The target is a Spore coat protein U domain-containing protein from Alphaproteobacteria.

Target sequence: MKLNRKAAALAAVLVAGAGSAMATDQDINLTATVAGFCRIGGSLTPTADTVNLDSLVTAGFITATQTDRTYAVICNKATDISLESQNGAMTTASASALNFENVINYTASTSGFATISAGSTATTATASGPESLGSTTRATPGSANIVVSITPIGNTDPLVEGVYQDTLRLSITPQ

Starting minibinder sequence: SRPPAIYIFIILDGKRNSKMTDWVNEKLRELDRMLEAGEIDEEEFERKIEELFEEAYERFVRGA

Backbone model:
Amino acid sequence: MKLNRKAAALAAVLVAGAGSAMATDQDINLTATVAGFCRIGGSLTPTADTVNLDSLVTAGFITATQTDRTYAVICNKATDISLESQNGAMTTASASALNFENVINYTASTSGFATISAGSTATTATASGPESLGSTTRATPGSANIVVSITPIGNTDPLVEGVYQDTLRLSITPQ
Amino acid sequence: SRPPAIYIFIILDGKRNSKMTDWVNEKLRELDRMLEAGEIDEEEFERKIEELFEEAYERFVRGA
Repeated sequence: MKLNRKAAALAAVLVAGAGSAMATDQDINLTATVAGFCRIGGSLTPTADTVNLDSLVTAGFITATQTDRTYAVICNKATDISLESQNGAMTTASASALNFENVINYTASTSGFATISAGSTATTATASGPESLGSTTRATPGSANIVVSITPIGNTDPLVEGVYQDTLRLSITPQ
Repeated sequence: SRPPAIYIFIILDGKRNSKMTDWVNEKLRELDRMLEAGEIDEEEFERKIEELFEEAYERFVRGA
């Protein structure tokens, strides 16, 4: 009698397996995620470049001649683009002197991949740390060159002797 | 994720500026390696970038 229940339990297990055969479809869910990225000059990470303006200076006066740098850009999504002066102007360690200047202001702009209208370091009273020179967005993925244009602002009084330097940060950030 | 950036040194001097760029790029690659290896986080990466540019100024601009 109980052997028939054990046999029925085995038959019920087999019948339950047969009942599972009415589930006829199996969905296979395929998923993937693609991370957002930008490359500037072929790099995913920060790099440095140098613009030397020595040829623009004569007898302590700088010429307002535009200098360009071109970087290849590829971004796979919408981006934020910005220019930031790190010093707020080209600065020197040399002290100020009467009837001499010790700061070189400039404008910077971008074109190509994104357009930032020319921003000026001269719109603030002093060279006193980071200053935004403009920003914009690009709503779509893209692959194009960006051209950074740097134009000194001519000085009125002669520049004191010294090394003048600023760092211009171009950032291209995937949203 | 750290956004890419290009730091453009705008400089006026009679000295070779390619040494500054090469030295800074070597240091940037090391900082990137440290970040990717998890040795530093993004906040420390930013701080070390600022320290790096201060050191570059002292080495190549002021010490020139």

None of these binders has been made or assayed, so every structure and binding outcome is a computed prediction.

In trial 1, P4S + I10H + V61Q, placed in the starting design, unfavorably shifts predicted binding. Originally, binder P4 rests on target C38, I40 and L44, while I10, further along the same strand, nestles among target L53, M90, Y106 and I150. V61, in the binder's second helix, touches target V163. The variant cannot be placed reliably on the target. A polar histidine in the hydrophobic pocket is a plausible cause, though the mutations are not tested separately.

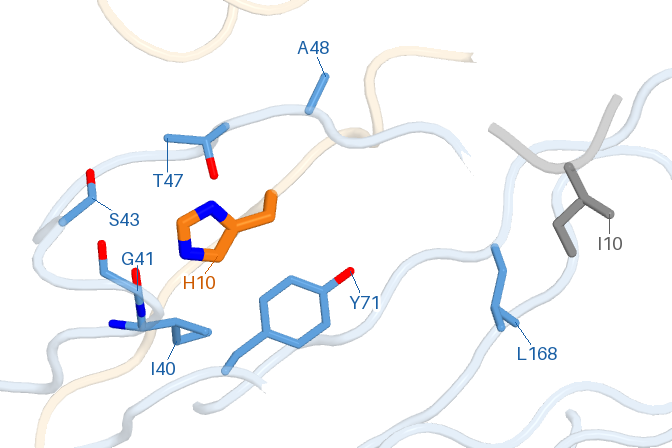
I10H overlaid on the earlier pose near target I40, T47, Y71 and L168, with the old side chain gray, the new one orange and target residues blue. The close-ups each come from a single predicted structure, whose polar contacts are dashed; the text goes by what most predictions agree on, which may be fewer bonds.

In trial 2, N25T + E46L + Y57I makes predicted binding essentially no different. All three sit in the binder's helices. T25 gains a glancing contact with target T50, position 46 has no lasting contact in either form, and I57 loses the tyrosine's faint touch on target T92, A93 and Q165. Little is gained or lost, and the starting design remains the running best.

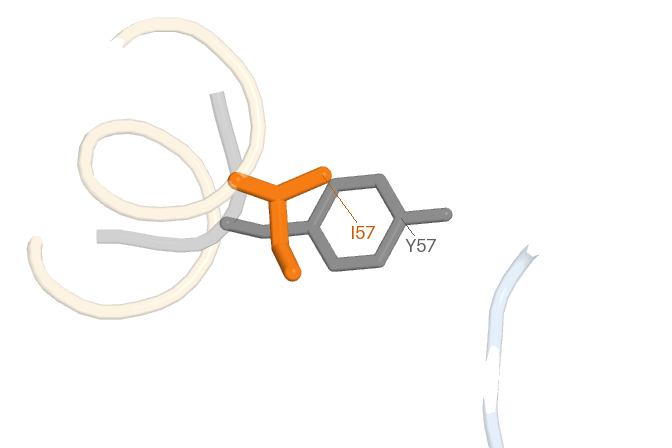
Y57I, with the old binder overlaid on the new pose and no target residue near enough to draw.

For the Y7F variant of trial 3, the interface is predicted to bind about the same. Phenylalanine keeps the packing against target T167 and R169 and the backbone hydrogen bonds with T47 and D49, and it also reaches P46. The tyrosine hydroxyl therefore seems to contribute little. The running best keeps Y7.

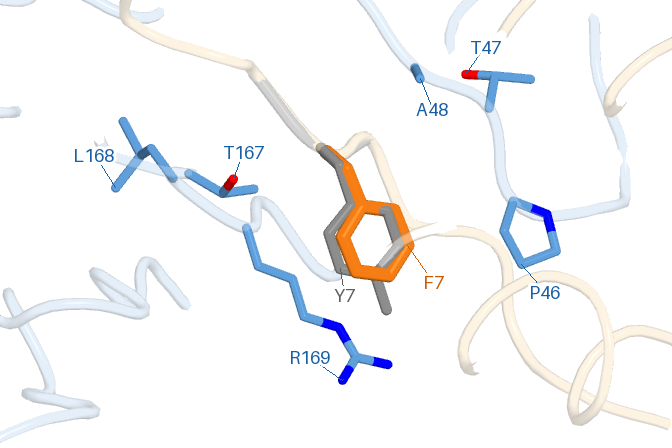
Y7F beside target P46, T47, T167 and R169.

In trial 4, Y7A + I8K + L28H, when placed in the running best, unfavorably shifts computed binding. No dependable complex emerges, so only the old contacts offer clues. Alanine removes the ring lying on target T167 and R169, and histidine replaces a leucine resting on target A48. Lysine brings a charge to a position enclosed by target V51, Y71, V148 and L168, where shedding its water would probably be costly.

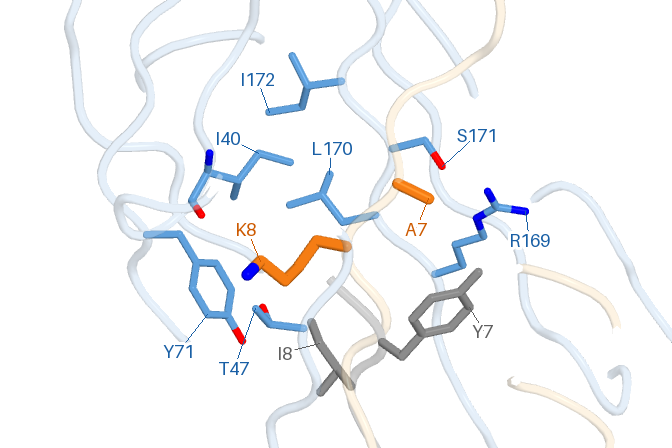
I8K and Y7A overlaid on the earlier pose, with target I40, Y71, R169 and L170.

In trial 5, F9V + Y57D makes predicted binding weaker and leaves the binder's placement uncertain. Binder F9 packs against target T50 and T167 while its backbone pairs with D49 and V51. Valine suits a strand but has less reach, and aspartate puts a charge where binder Y57 grazes the target. Either could be responsible.

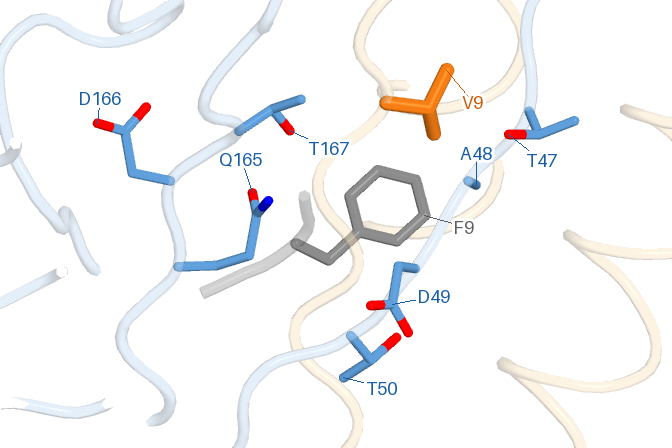
F9V overlaid on the earlier pose, with target A48, D49, T50 and T167.

For the I8V + L12Y + D13N variant of trial 6, the modelled interface binds worse, with no well-defined pose. Valine shortens the buried binder I8, and tyrosine adds bulk where binder L12 fits against target L53, D54, V57 and Y164. Asparagine should ease the repulsion between binder D13 and target D54, but disturbed packing may outweigh any such benefit.

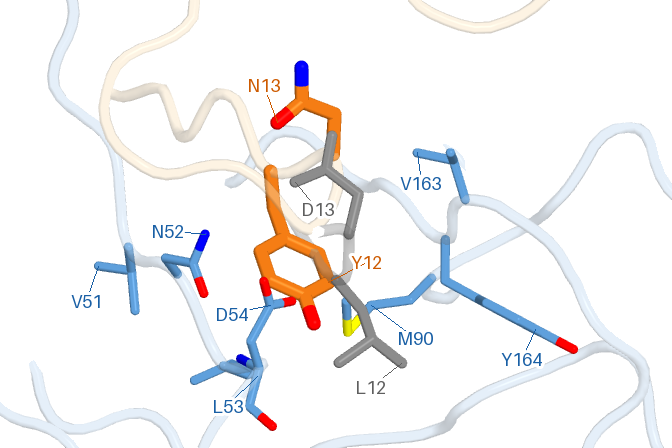
L12Y and D13N overlaid on the earlier pose, with target L53, D54, V163 and Y164.

In trial 7, P3A + P4K + R47E, when placed in the running best, favorably shifts predicted binding and is carried forward. Binder P3 gives up target T173, and P4 gives up target C38, I40 and L44. Their replacements only brush target P174, and binder position 47 has no steady contact before or after.

The strand appears to slide by two residues. Binder I6 now holds the backbone bond to target I172 that belonged to P4, and binder I11 pairs with target D49 and V51 in place of F9. Proline lacks the amide hydrogen used in strand pairing, so removing it may allow a new alignment, or register, but the contacts do not clearly explain the gain.

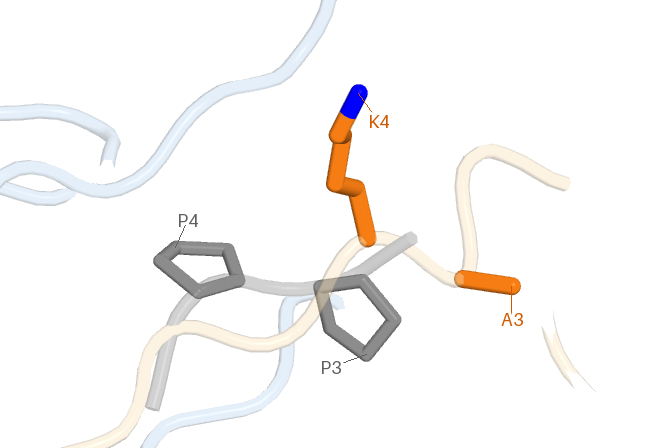
P4K and P3A, with the old binder overlaid on the new pose and no target residue within drawing distance.

In trial 8, I6Q makes predicted binding stronger. The isoleucine lies against target C38, R39 and I40. Glutamine retains C38, I40 and the backbone bond to I172, adds packing on target L44, and hydrogen bonds to the backbone of L44 and T45. Its methylene groups can evidently supply nonpolar contact while its amide satisfies a target loop. Elsewhere, binder D13 and Y57 gain hydrogen bonds to target N52 and T91, respectively. Q6 joins the running best.

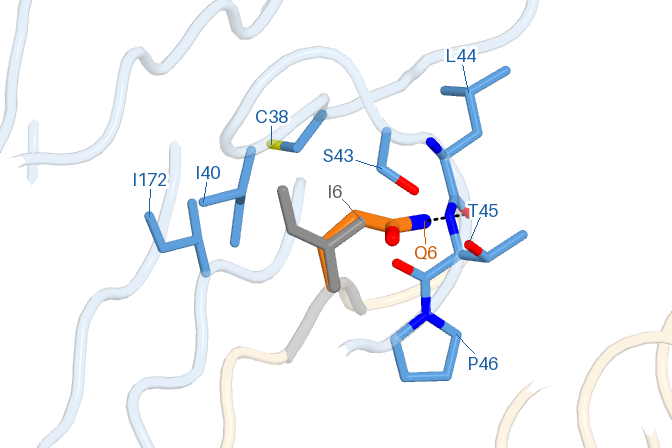
I6Q among target C38, I40, L44, T45 and I172.

For the I11G variant of trial 9, the interface is predicted to bind far worse, and no reliable pose is found. In the current register, binder I11 covers target A48 and pairs with D49 and V51. Glycine removes that side-chain contact and makes the backbone more flexible, which probably loosens the paired strand.

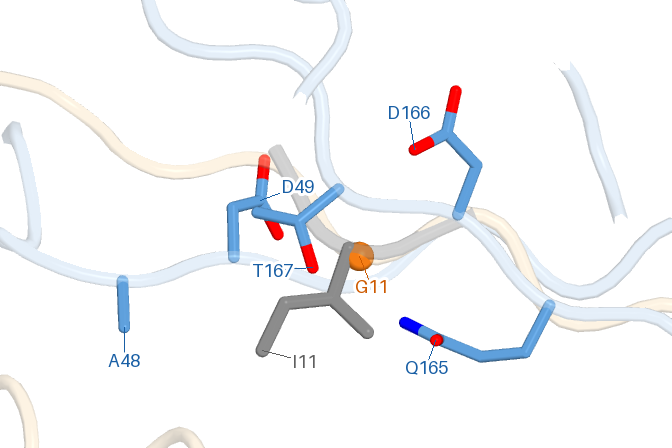
I11G beside target A48, D49, Q165 and T167.

In trial 10, A3T + I11G + K15E, added to the running best, unfavorably shifts computed binding. Binder G11 keeps the backbone bonds to target D49 and V51 but loses A48. T3 only skims target G36 and P174, on which A3 now packs. E15 loses the lysine's contact with target V163, and its backbone bond moves from target N52 to D54. The binder's G14 also stops pairing with target Y164. The register thus survives, apparently with less to support it.

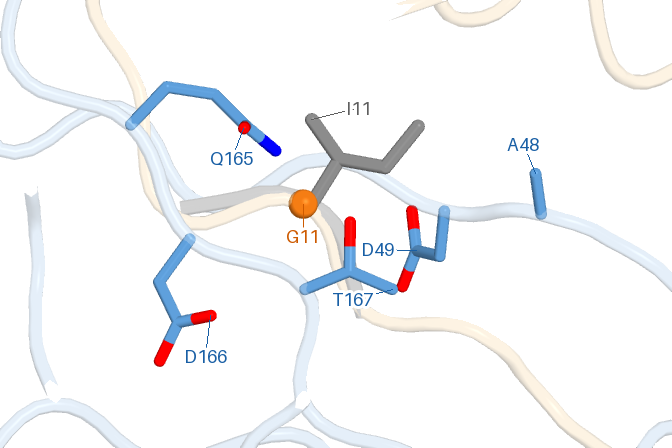
I11G with target A48, D49, D166 and T167.

In trial 11, A3T + I11G + T21R makes predicted binding stronger and becomes the running best. The pose shifts: binder G11 now pairs with target V51 and L53, and binder K4 with target I172, restoring the starting register. T3 leaves target G36 and P174 to lie on S171 and hydrogen bond to T173, while binder Q6 exchanges its bond to target L44 for bonding to T47. In the first helix, R21 lies across target A48, D49 and T50, without the threonine's hydrogen bond to T50.

Glycine may be tolerable here because position 11 no longer has to cover target A48. This variant differs from the previous one only in having R21 and keeping K15, which shows how much a mutation's effect can depend on its companions.

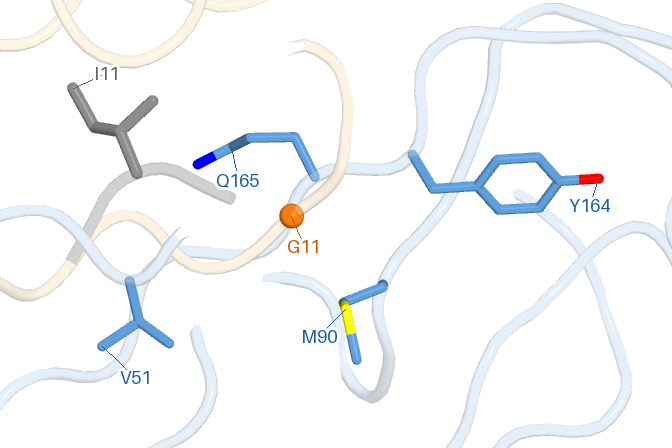
I11G, with the old binder overlaid on the new pose, near target V51, M90, Y164 and Q165.

For the Q6L + I10V + Y57D variant of trial 12, the modelled interface binds far worse, and its geometry is unresolved. Leucine cannot reproduce the side-chain hydrogen bonds from binder Q6 to target T47. Valine would fill less of the pocket formed by target V51, L53, M90, Y106, I150 and L168, and aspartate may be too short to replace the bond from binder Y57 to target T91. Any of these losses could contribute.

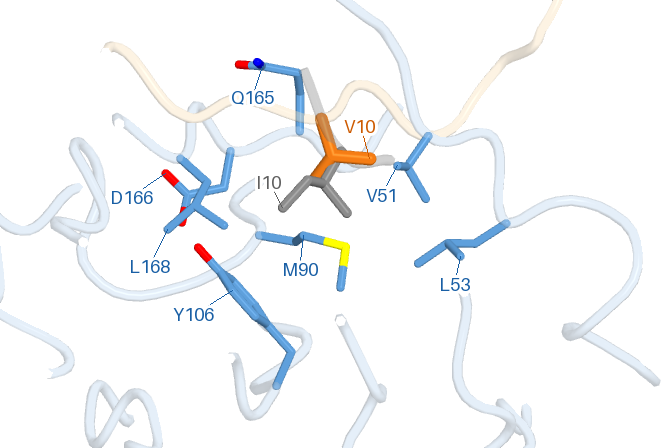
I10V overlaid on the earlier pose, with target V51, L53, M90, Y106 and L168.

In trial 13, F9H + F45N, when placed in the running best, shifts predicted binding sharply for the worse. Binder F9 covers target A48 and T167, and F45, in the second helix, leans on target P46. Both replacements are smaller and more polar. With no trustworthy pose to inspect, the loss of hydrophobic cover is a likely but unconfirmed explanation.

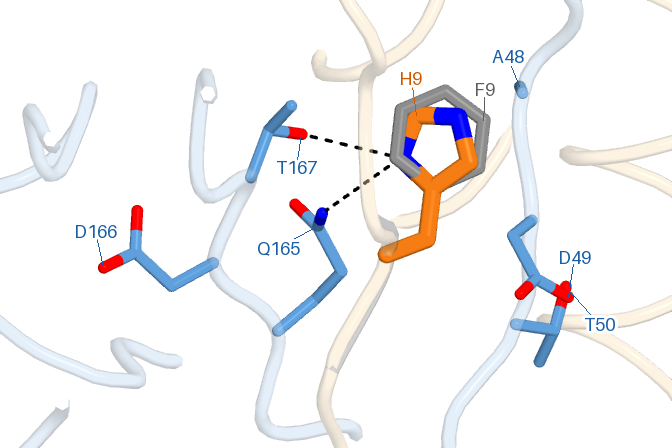
F9H beside target A48, D49, T50 and T167.

In trial 14, Y7G + D13L + F53Y makes computed binding much weaker, and the binder finds no settled position. Glycine strips away the ring spanning target P46, A48, T167 and R169 and may loosen the pairing with T47 and D49. Binder D13 bonds to target D54 through its backbone, and F53 only grazes target T167. Y7G is therefore the leading suspect, though it is not isolated.

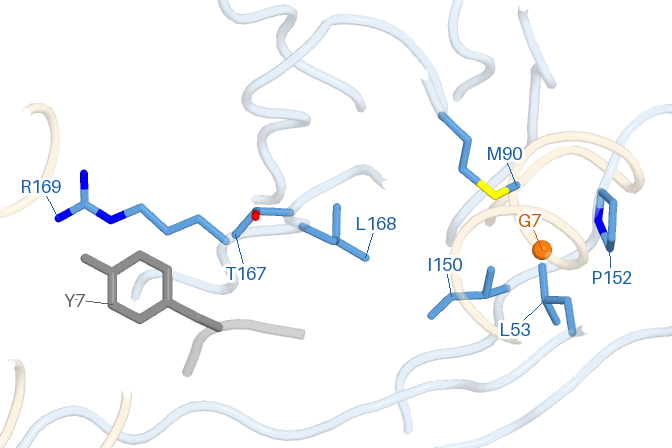
Y7G overlaid on the earlier pose, with target M90, T167, L168 and R169.

For the K4V + Y57Q variant of trial 15, the interface is predicted to bind better, and both mutations are kept. Like the lysine, V4 touches target C38 and I40 and pairs with I172, but it packs against target L44 instead of hydrogen bonding to its backbone. A branched, strand-favoring side chain plausibly suits this nonpolar patch. Binder position 57 switches its hydrogen bond from target T91 to Q165. Binder A5 regains backbone pairing with target T47, while a salt bridge from binder E46 to target R169 is lost.

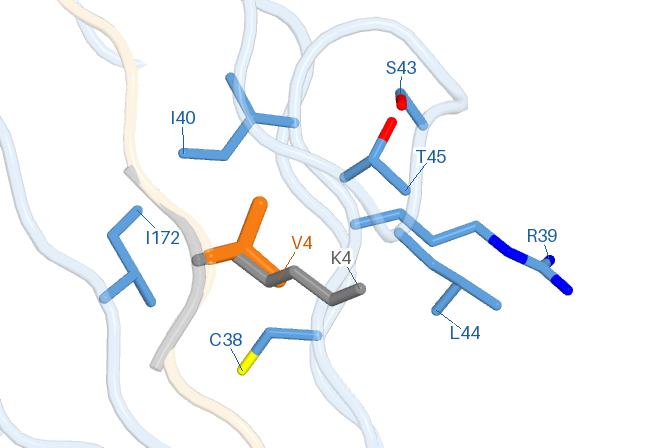
K4V among target C38, I40, L44 and I172.

In trial 16, D13W, placed in the running best, causes a large unfavorable shift in predicted binding. Binder D13 contacts target D54 only through a backbone hydrogen bond, which tryptophan could in principle keep, yet the variant has no convincing pose. The contacts do not explain this. The binder's loop may need a small polar residue to turn from strand into helix.

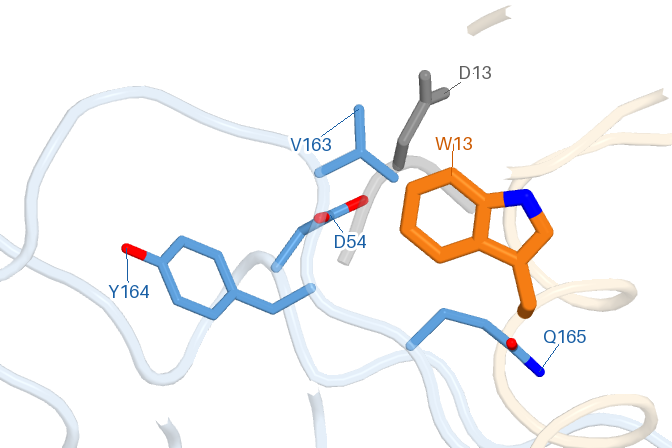
D13W overlaid on the earlier pose, with target D54, V163, Y164 and Q165.

In trial 17, F9L makes predicted binding stronger and is adopted. Leucine preserves packing on target A48 and T167 and pairing with D49 and V51, but releases T50. Binder N17 now contacts target T50 and bonds to the backbone of V51, and binder D32 bonds to target T45. The smaller side chain may let the first helix settle closer, outweighing the lost contacts of binder T3 with target S171 and binder A5 with target T47.

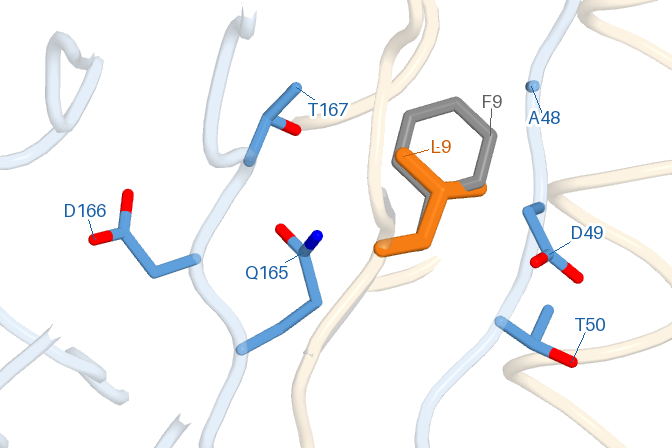
F9L beside target A48, D49, T50 and T167.

This design is the overall best and is predicted to bind far better than the start, with a confidently modelled interface. Relative to the starting sequence, it carries P3T + P4V + I6Q + F9L + I11G + T21R + R47E + Y57Q.

Final sequence: SRTVAQYILIGLDGKRNSKMRDWVNEKLRELDRMLEAGEIDEEEFEEKIEELFEEAQERFVRGA

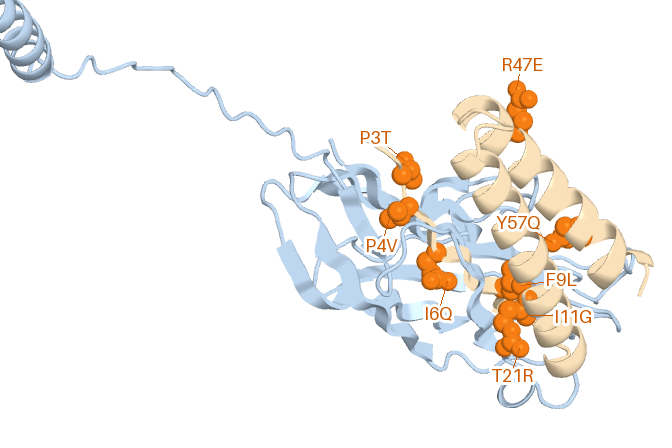
The final complex, with the target pale blue, the binder pale orange and side chains that differ from the start as orange spheres.

The predictions favor a binder strand that pairs along both edges, with target T47 to L53 on one side and Y164 to I172 on the other. Its even-numbered side chains carry the buried interface: valine at 4 against target C38, I40 and L44, isoleucine at 8 against Y71 and V148, isoleucine at 10 against M90 and Y106, and leucine at 12 against V57 and Y164. At binder position 6 they favor glutamine, which combines packing with hydrogen bonds to the target backbone.

On the strand's other face, the models accept tyrosine or phenylalanine at 7 and prefer leucine at 9. The helices add support, with binder N17, R21, N25, L28, D32 and F45 covering target T45 to V51, and binder Q57 bonding to target Q165.

The predictions disfavor tryptophan at binder position 13, and glycine at 11 when that residue must cover target A48. Less certainly, since these mutations come in groups, they argue against polar or shortened side chains at 8 and 10, removing the ring at 7, valine or histidine at 9, and aspartate at 57.